Reworking a helical minibinder against a NUDIX hydrolase

The surface covered here is a patch of two loops and the strand edges beside them. One loop is rich in basic side chains and also carries a tyrosine. The other brings a lysine, a glycine and an arginine, followed by two phenylalanines. A binder therefore meets positive charge, exposed aromatic rings and free backbone groups close together. The target is a NUDIX hydrolase from Streptomycetaceae, a member of a family that typically cleaves nucleoside diphosphates linked to other groups. Every structure and every outcome below is a prediction model's opinion of the interface; nothing was measured at the bench.

Target sequence: MTNTAEVSKGYTRDCWPMASGVLIMDRDEKVLLVHPNYHKDRWLFPGGGLESAQQDTPQRAAAREVAEELGVALPVGRMLVSDWVMKDGRFFEELVFVFDGGVVDEKTKEKFQTPDGELRGWAFLHPDEAAARLAPPDARRLQGALAAKKSGVPVYLEHGRPAPEQVIGLVP

Starting binder sequence: GKTMDELFDELKAEVEKFPDSKKLKAVHEPAMGLHQHSHKKKPTEAQIKEGEELLALAKKLAAEEAKK

A model of the two together, with the target as the first chain:
């Protein structure tokens, strides 16, 4: 039994899962991706799903996942992206955040561990190379996160794309 | 063995042969949940076995649908 089914008895509003990723960069403007050993070819942002048992907020989940995956405690700052993942034939709908994990130096990189041995590796990659290793919606999310870091303004995306203006069901 | 990603891709291909089949849709949704759970978390041996069982069922149902 997962905790996703344990919304209080009598609660009738719809619920959707959430996950958080972290944009971690180095001084050469490369971005950090991880490559889990349980995926053949999939590279990902560091991060993971929110866990109610951990009393996660989206930002706390981002910090917790960095500690778990990389074995270091990094400051996790402001939100850069919120991205509504649309249901398709592969995934259910989910709200995904990306938080600013800052810029790390070489001394910090030396502290990275893969504590459970479940990563094939991690890499700091130039943004174009990082985008090429991500699935297309994730690559668009990366571009949104980089833009938000530069501008100082967070972005809302849908399936990694800027959301168009909406007009619903009004007849004059 | 196959990864959860590989199991799911094969299952999705079976489901896509008959997109209006309610029986295949009923297999596809648990498989999506299992696949999505394993996106950022290593699947257990039990979860891999569950994925294998769902794929086998999808293949069986697709074969039955093809005979109609």

The binder, 68 residues long, uses two helices and the loop after the second. On helix 1, Asp5 and Asp9 form salt bridges with the target's Arg42 and Arg90, and Phe8 lies against Arg90. On helix 2, Met32 and Gln36 cover the target's Phe91 and Phe92. In the loop, Lys40 to Pro43 run along the target's Tyr38. This design is the first parent.

The first mutant carries two changes, Q36N on helix 2 and K42M in the loop. Affinity after Q36N and K42M is predicted to stand below that of the parent. In the parent, Gln36 packs against the target's Phe91 and Phe92 and hydrogen-bonds to the backbone of Phe92, while Lys42 lies against Tyr38 and Glu118. The model does not place the mutant with confidence, so its new contacts cannot be read. One plausible factor is that methionine gives up a positive charge near acidic Glu118. The two changes are not separated, and the parent stays.

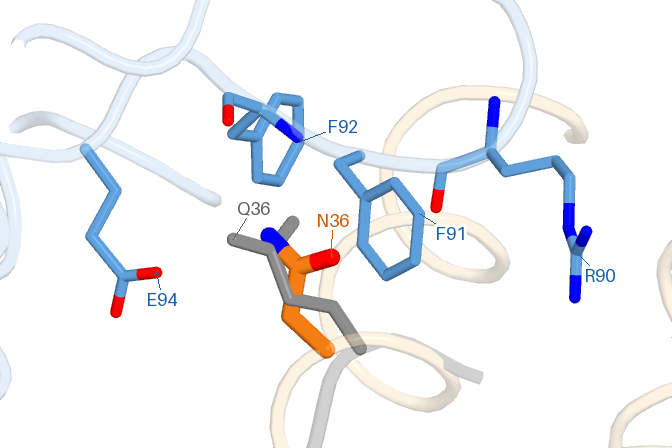
Q36N in close-up, with the old side chain gray, the new one orange and the target's Arg90, Phe91, Phe92 and Glu94 blue. Each close-up shows one of several predicted models, with close polar atoms joined by dashes; the discussion ignores those that don't recur across predictions.

The next mutant combines F8Q on helix 1 with K42N in the loop. For this variant, predicted affinity for the target falls relative to the parent. Phe8 lies against the target's Arg90, and Lys42 again touches Tyr38 and Glu118. No reliable arrangement of the mutant emerges. Glutamine lacks the aromatic face that phenylalanine offers Arg90, which may contribute, but either change could be responsible. The parent is kept.

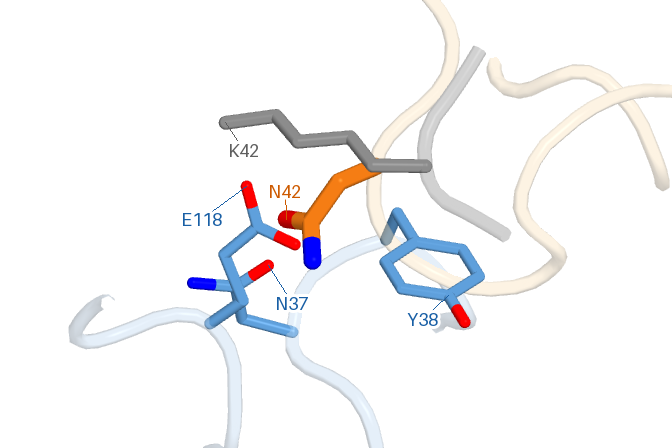
K42N laid onto the earlier design's pose, with the target's Asn37, Tyr38 and Glu118.

D9F on helix 1 and K42H in the loop come together in another mutant. The computed affinity conferred by D9F and K42H trails that of the parent. Asp9 makes a salt bridge with the target's Arg90, and a phenylalanine cannot, having no charge. That is a likely part of the cost, though K42H may add to it, and the model is unsure how this mutant sits. Neither change is carried forward.

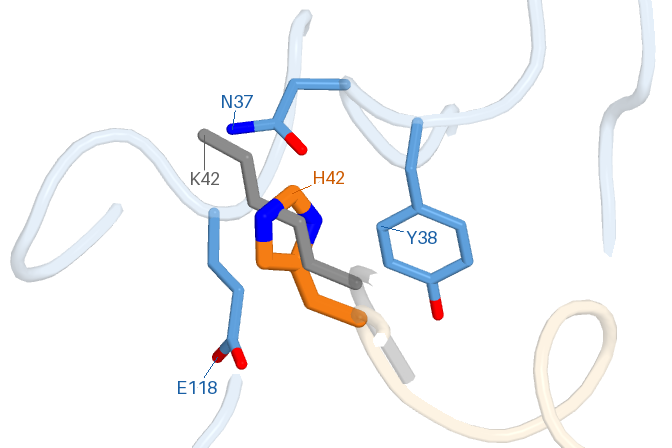
K42H in close-up, with the target's Asn37, Tyr38 and Glu118.

K40M is a single change at the start of the binder's loop. Model output for K40M is impaired binding to the target. The parent's Lys40 hydrogen-bonds through its own backbone to the target's Tyr38 and packs against Gly48. Methionine could in principle still pack here, and the uncertain pose does not show what goes wrong. The contacts leave this result unexplained, and Lys40 remains.

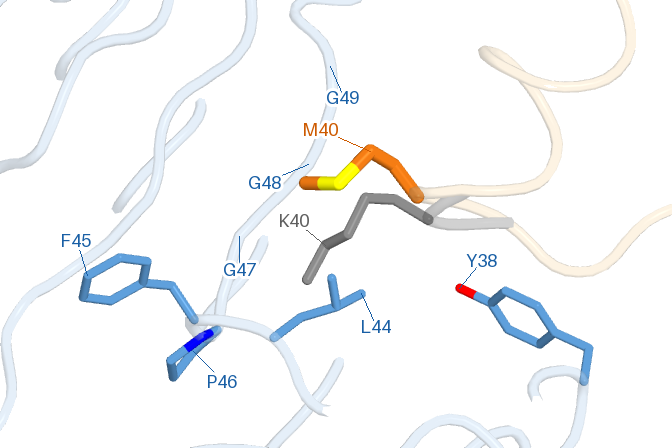
K40M in close-up, with the target's Tyr38, Leu44, Phe45, Pro46, Gly47, Gly48 and Gly49.

E29Q, on helix 2, is also tested alone. Against the target, the E29Q variant is predicted to perform worse than the parent. Glu29 forms a salt bridge with the target's Lys87. Glutamine is close in size but neutral, so the loss of charge pairing is the natural suspect, although the mutant's pose is too uncertain to confirm it. Glu29 is retained.

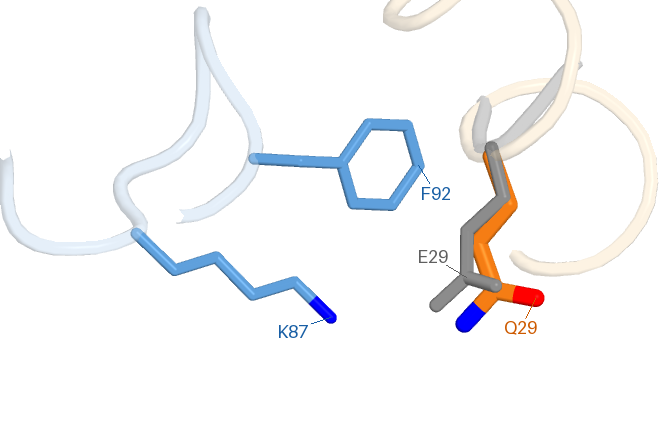
E29Q laid onto the earlier design's pose, with the target's Lys87 and Phe92.

M32V changes the middle of helix 2. Its expected consequence for complex formation with the target is a loss. Met32 reaches across four target residues, Gly89, Arg90, Phe91 and Phe92. Valine is shorter and probably covers less of that surface, but the model gives no dependable view of it in place. Met32 stays in the parent.

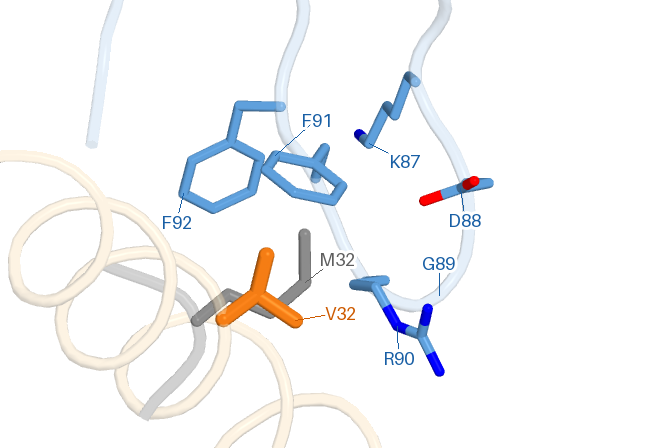
M32V in close-up, with the target's Lys87, Asp88, Gly89, Arg90, Phe91 and Phe92.

Two helix 2 positions change together in the M32R and Q36L mutant. Affinity after this pair is predicted to stand below that of the parent. Met32 and Gln36 share the target's two phenylalanines, and Gln36 also bonds to the backbone of Phe92. Arginine at 32 would bring positive charge toward the target's Arg90 and Lys87, a probable disadvantage. The pose is not settled and the pair is not separated, so the parent is unchanged.

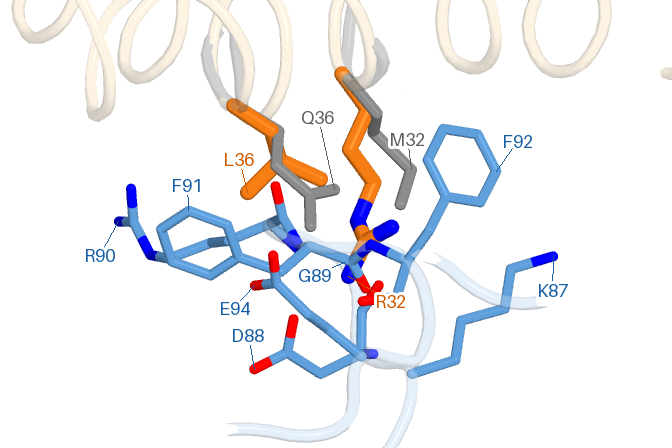
M32R and Q36L laid onto the earlier design's pose, with the target's Lys87 to Phe92 and Glu94.

The next mutant pairs H39L, at the end of helix 2, with K40Y in the adjoining loop. For the H39L and K40Y variant, predicted affinity for the target rises by a large margin relative to the parent. Leu39 keeps its backbone hydrogen bond to the target's His39 and its packing on Arg42 and Phe91, but loses the side-chain hydrogen bond to Arg42 and the contact with Leu44. Tyr40 keeps the backbone bond to Tyr38 and now packs on Ala19, Leu44 and Gly48. The larger aromatic surface of tyrosine may account for some of the gain. Salt bridges from Asp5 to Arg42 and from Glu29 to Lys87 disappear, so neither is indispensable in the model. Both changes enter the new parent, their shares unknown.

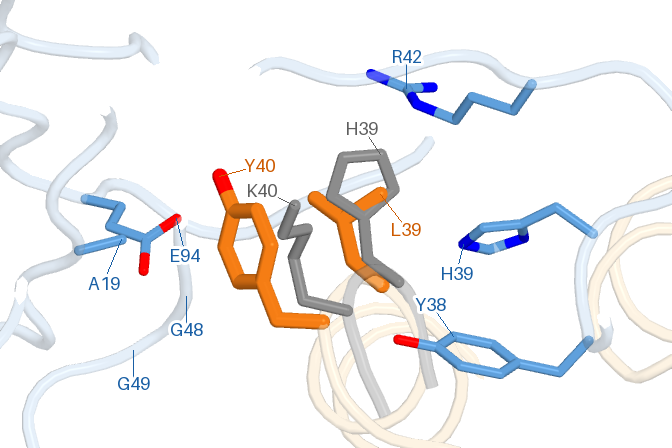
H39L and K40Y in close-up, with the target's Ala19, Tyr38, His39, Arg42, Gly48, Gly49 and Glu94.

Q36S is made alone in this new parent. The computed affinity conferred by Q36S trails that of the parent. Serine keeps the hydrogen bond to the backbone of the target's Phe92, but the packing on Phe91 and Phe92 is gone, as expected of so small a side chain. Met32 also loses Phe91, while Glu29 regains its salt bridge with Lys87. Gln36 is kept.

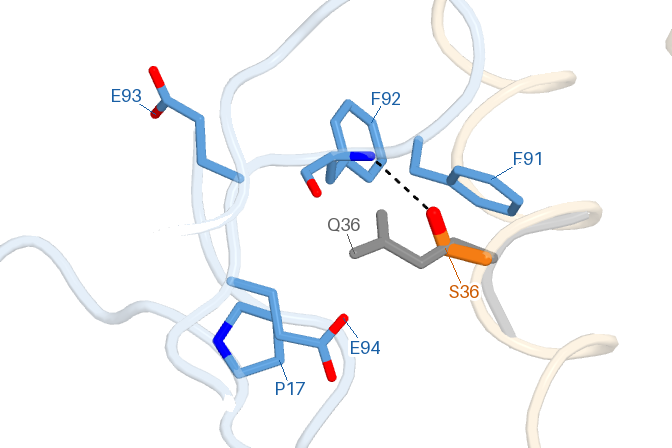
Q36S in close-up, with the target's Pro17, Phe91, Phe92, Glu93 and Glu94.

F8H on helix 1 and Q36M on helix 2 make up the following mutant. Model output for F8H and Q36M is severely impaired binding to the target. In this parent Phe8 has no steady partner, whereas Gln36 holds the phenylalanines and the backbone of Phe92. Methionine could pack but has no group suited to that hydrogen bond, which may matter. The mutant's pose is unreliable and the changes are not isolated. The parent remains.

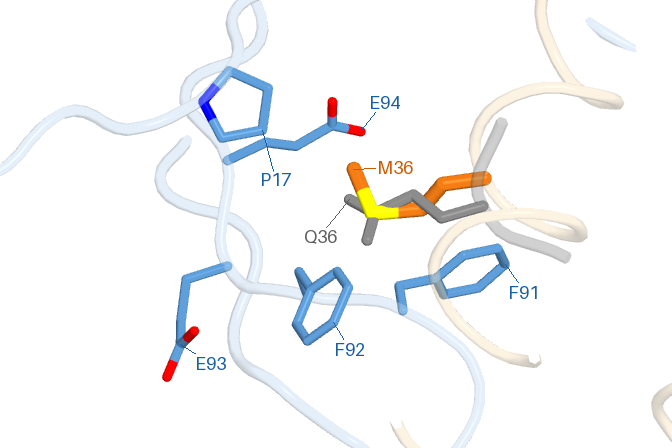
Q36M in close-up, with the target's Pro17, Phe91, Phe92, Glu93 and Glu94.

M32K on helix 2 is joined by K41R in the loop. Against the target, this variant is predicted to perform far worse than the parent. Met32 now covers the target's Lys87 as well as Gly89 to Phe92, and Lys41 bonds through its backbone to Tyr38 and forms a salt bridge with Glu51. Lysine at 32 places a positive charge near Lys87 and Arg90, a likely handicap. K41R keeps its charge, but its effect is not separable, and no trustworthy pose is available. Both changes are dropped.

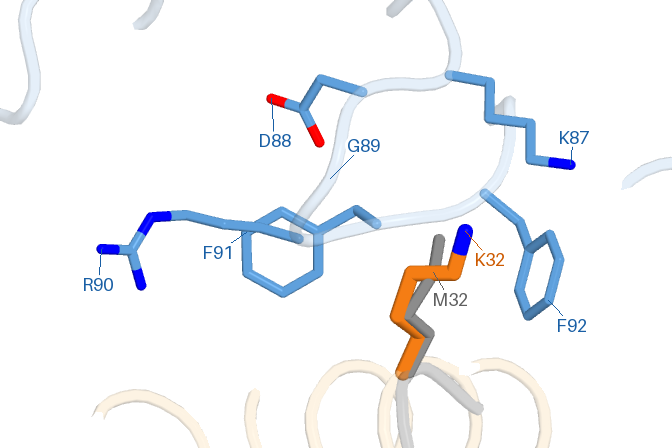
M32K laid onto the earlier design's pose, with the target's Lys87, Asp88, Gly89, Arg90, Phe91 and Phe92.

Q36S returns, this time with its helix 2 neighbor changed by H37N. The predicted consequence of Q36S and H37N for complex formation with the target is a gain. Ser36 again bonds to the backbone of the target's Phe92 without packing on the rings. Residue 37 has no steady target contact before or after. Elsewhere, Glu29 pairs with Lys87, His35 bonds to the backbone of Arg90, and Tyr40 bonds to Glu94. Since Q36S alone is predicted to be worse, adding H37N makes the difference, but the contacts do not show how. Both changes join the parent.

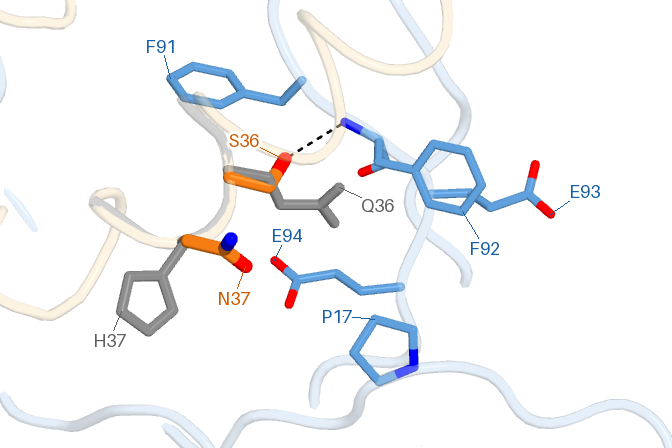
Q36S and H37N in close-up, with the target's Pro17, Phe91, Phe92, Glu93 and Glu94.

Helix 1 takes two changes in the next mutant, D5N and K12R. Affinity after D5N and K12R is predicted to stand far below that of the parent. Asp5 had a hydrogen bond to the target's His39; Asn5 makes only slight contact with Phe91. Arg12 packs on Gly89 and Arg90, where two positive charges come close, a plausible source of strain. The parent keeps Asp5 and Lys12.

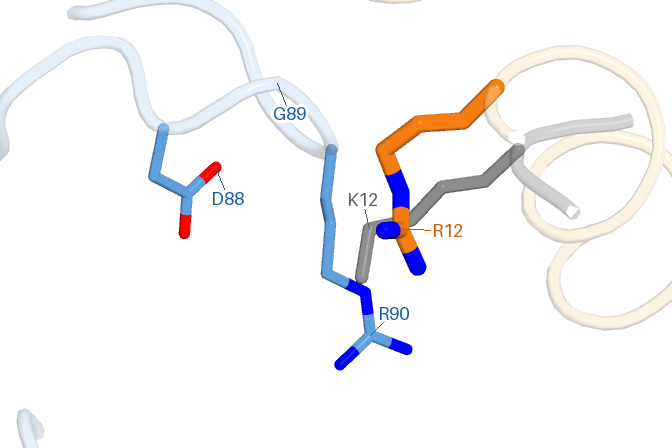
K12R in close-up, with the target's Asp88, Gly89 and Arg90.

H35N is a single change on helix 2. For the H35N variant, predicted affinity for the target rises relative to the parent. Asn35 does what His35 did, bonding to the backbone of the target's Arg90 and packing on Phe91. The differences lie elsewhere: Asp5 packs on His39 and bonds to the backbone of Lys40, and Glu6 packs on Lys40, while Lys12 leaves Gly89 and Lys41 loses Glu51. Closer contact between acidic helix 1 residues and the basic loop may explain the gain. H35N is carried forward.

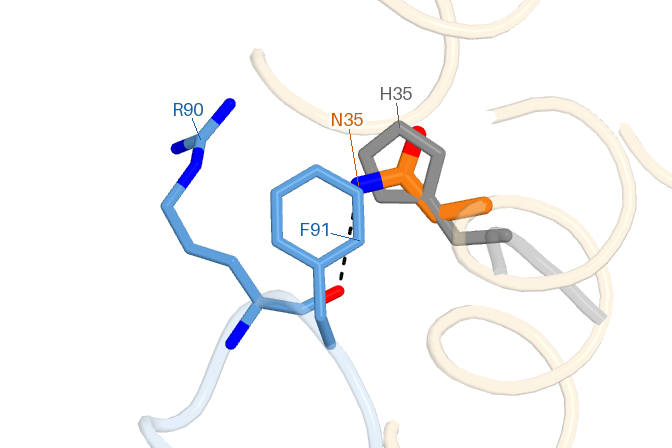
H35N in close-up, with the target's Arg90 and Phe91.

K12Y on helix 1 is combined with N35Y on helix 2. The computed affinity conferred by K12Y and N35Y trails that of the parent by a wide margin. Tyr12 packs on the target's Gly89. Tyr35 touches Arg90 and Phe91, but its hydrogen bond goes to Arg42, not the backbone of Arg90. Asp5 loses its bond to the backbone of Lys40, Glu6 its packing on Lys40, and Met32 its contact with Arg90. Tyrosine's bulk at 35 may disturb its surroundings. Neither change is kept.

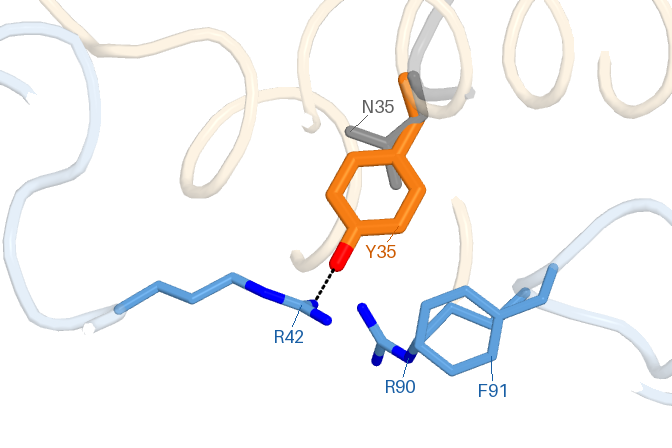
N35Y in close-up, with the target's Arg42, Arg90 and Phe91.

K12Y is then made by itself. Model output for K12Y is improved binding to the target. Lys12 had packed on the target's Arg90 with like charges close together; Tyr12 packs on Gly89 and Arg90 without that charge, which probably helps. Comparison with the previous mutant places the predicted damage there on N35Y. K12Y enters the parent.

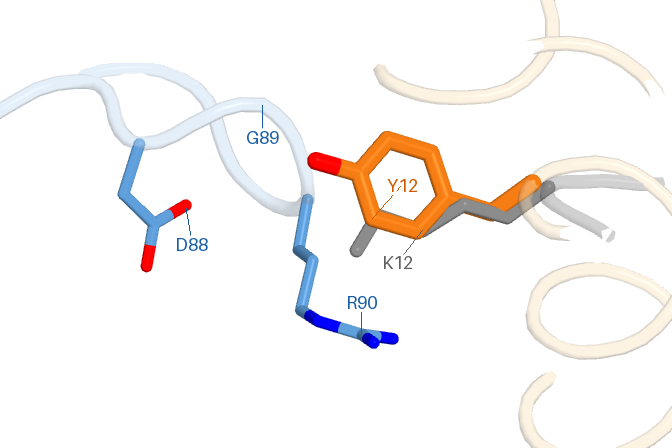
K12Y in close-up, with the target's Asp88, Gly89 and Arg90.

Two acidic positions on helix 1 change in the E6N and D9E mutant. Against the target, this variant is predicted to perform worse than the parent. Glu6 had packed on and formed a salt bridge with the target's Lys40; Asn6, with no charge, makes only passing contact. Glu9 preserves the salt bridge with Arg90, yet Phe8 loses its contact with Arg90 and Met32 loses Phe91. The lost charge at 6 may weigh most, but the pair is not separated. The parent stands.

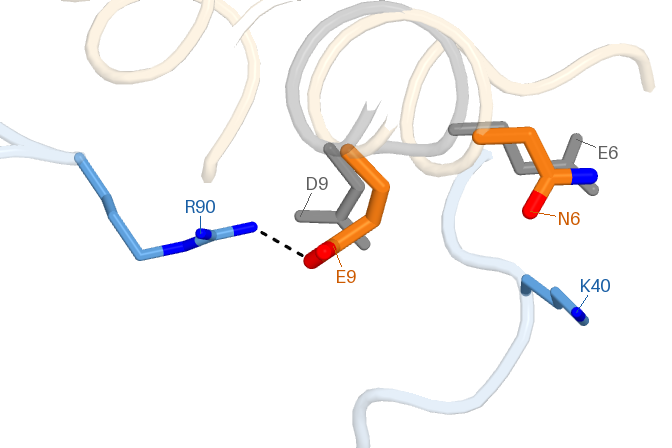
E6N and D9E in close-up, with the target's Lys40 and Arg90.

The best design is thus the parent carrying K12Y, H35N, Q36S, H37N, H39L and K40Y. It is predicted to bind far better than the starting binder, and the model is confident of its interface.

Final binder sequence: GKTMDELFDELYAEVEKFPDSKKLKAVHEPAMGLNSNSLYKKPTEAQIKEGEELLALAKKLAAEEAKK

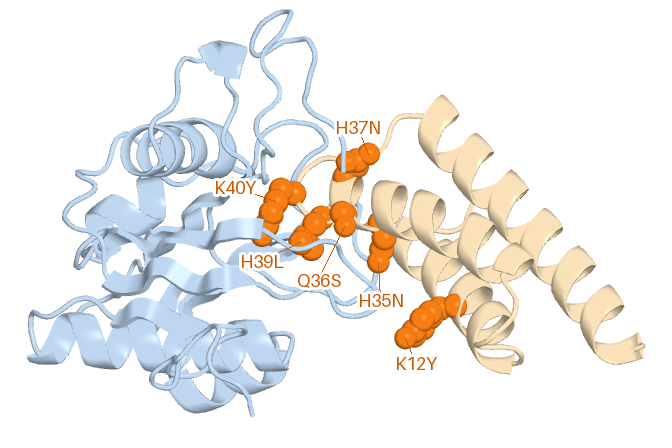
The whole final complex, with the target pale blue, the binder pale orange and the side chains that differ from the start shown as orange spheres.

What this target wants, as far as the predictions show, begins with acidic side chains on helix 1. Asp5, Glu6 and Asp9 face the target's His39, Lys40 and Arg90, and mutants that alter them do worse, though always with a second change present. Position 12, near Arg90, favors an uncharged aromatic such as tyrosine over lysine.

On helix 2, position 32 favors methionine, long and uncharged, over the shorter valine; lysine and arginine also fare badly there, but only in pairs. Position 35 favors a compact polar residue that reaches the backbone of Arg90, and tyrosine is to be avoided. Position 36 depends on its neighbor: serine is favored only with Asn37. Glutamine is disfavored at 29, even though the salt bridge from Glu29 to Lys87 comes and goes among the better designs.

Where helix 2 meets the loop, Leu39 and Tyr40 are strongly favored as a pair, whereas methionine at 40 is not. Lys42 is best left alone for now, since every mutant that replaces it is predicted to be worse, always alongside another change. The broad pattern is acid toward the basic loop, uncharged surface over Arg90 and the phenylalanines, and no added positive charge beside Lys87 and Arg90.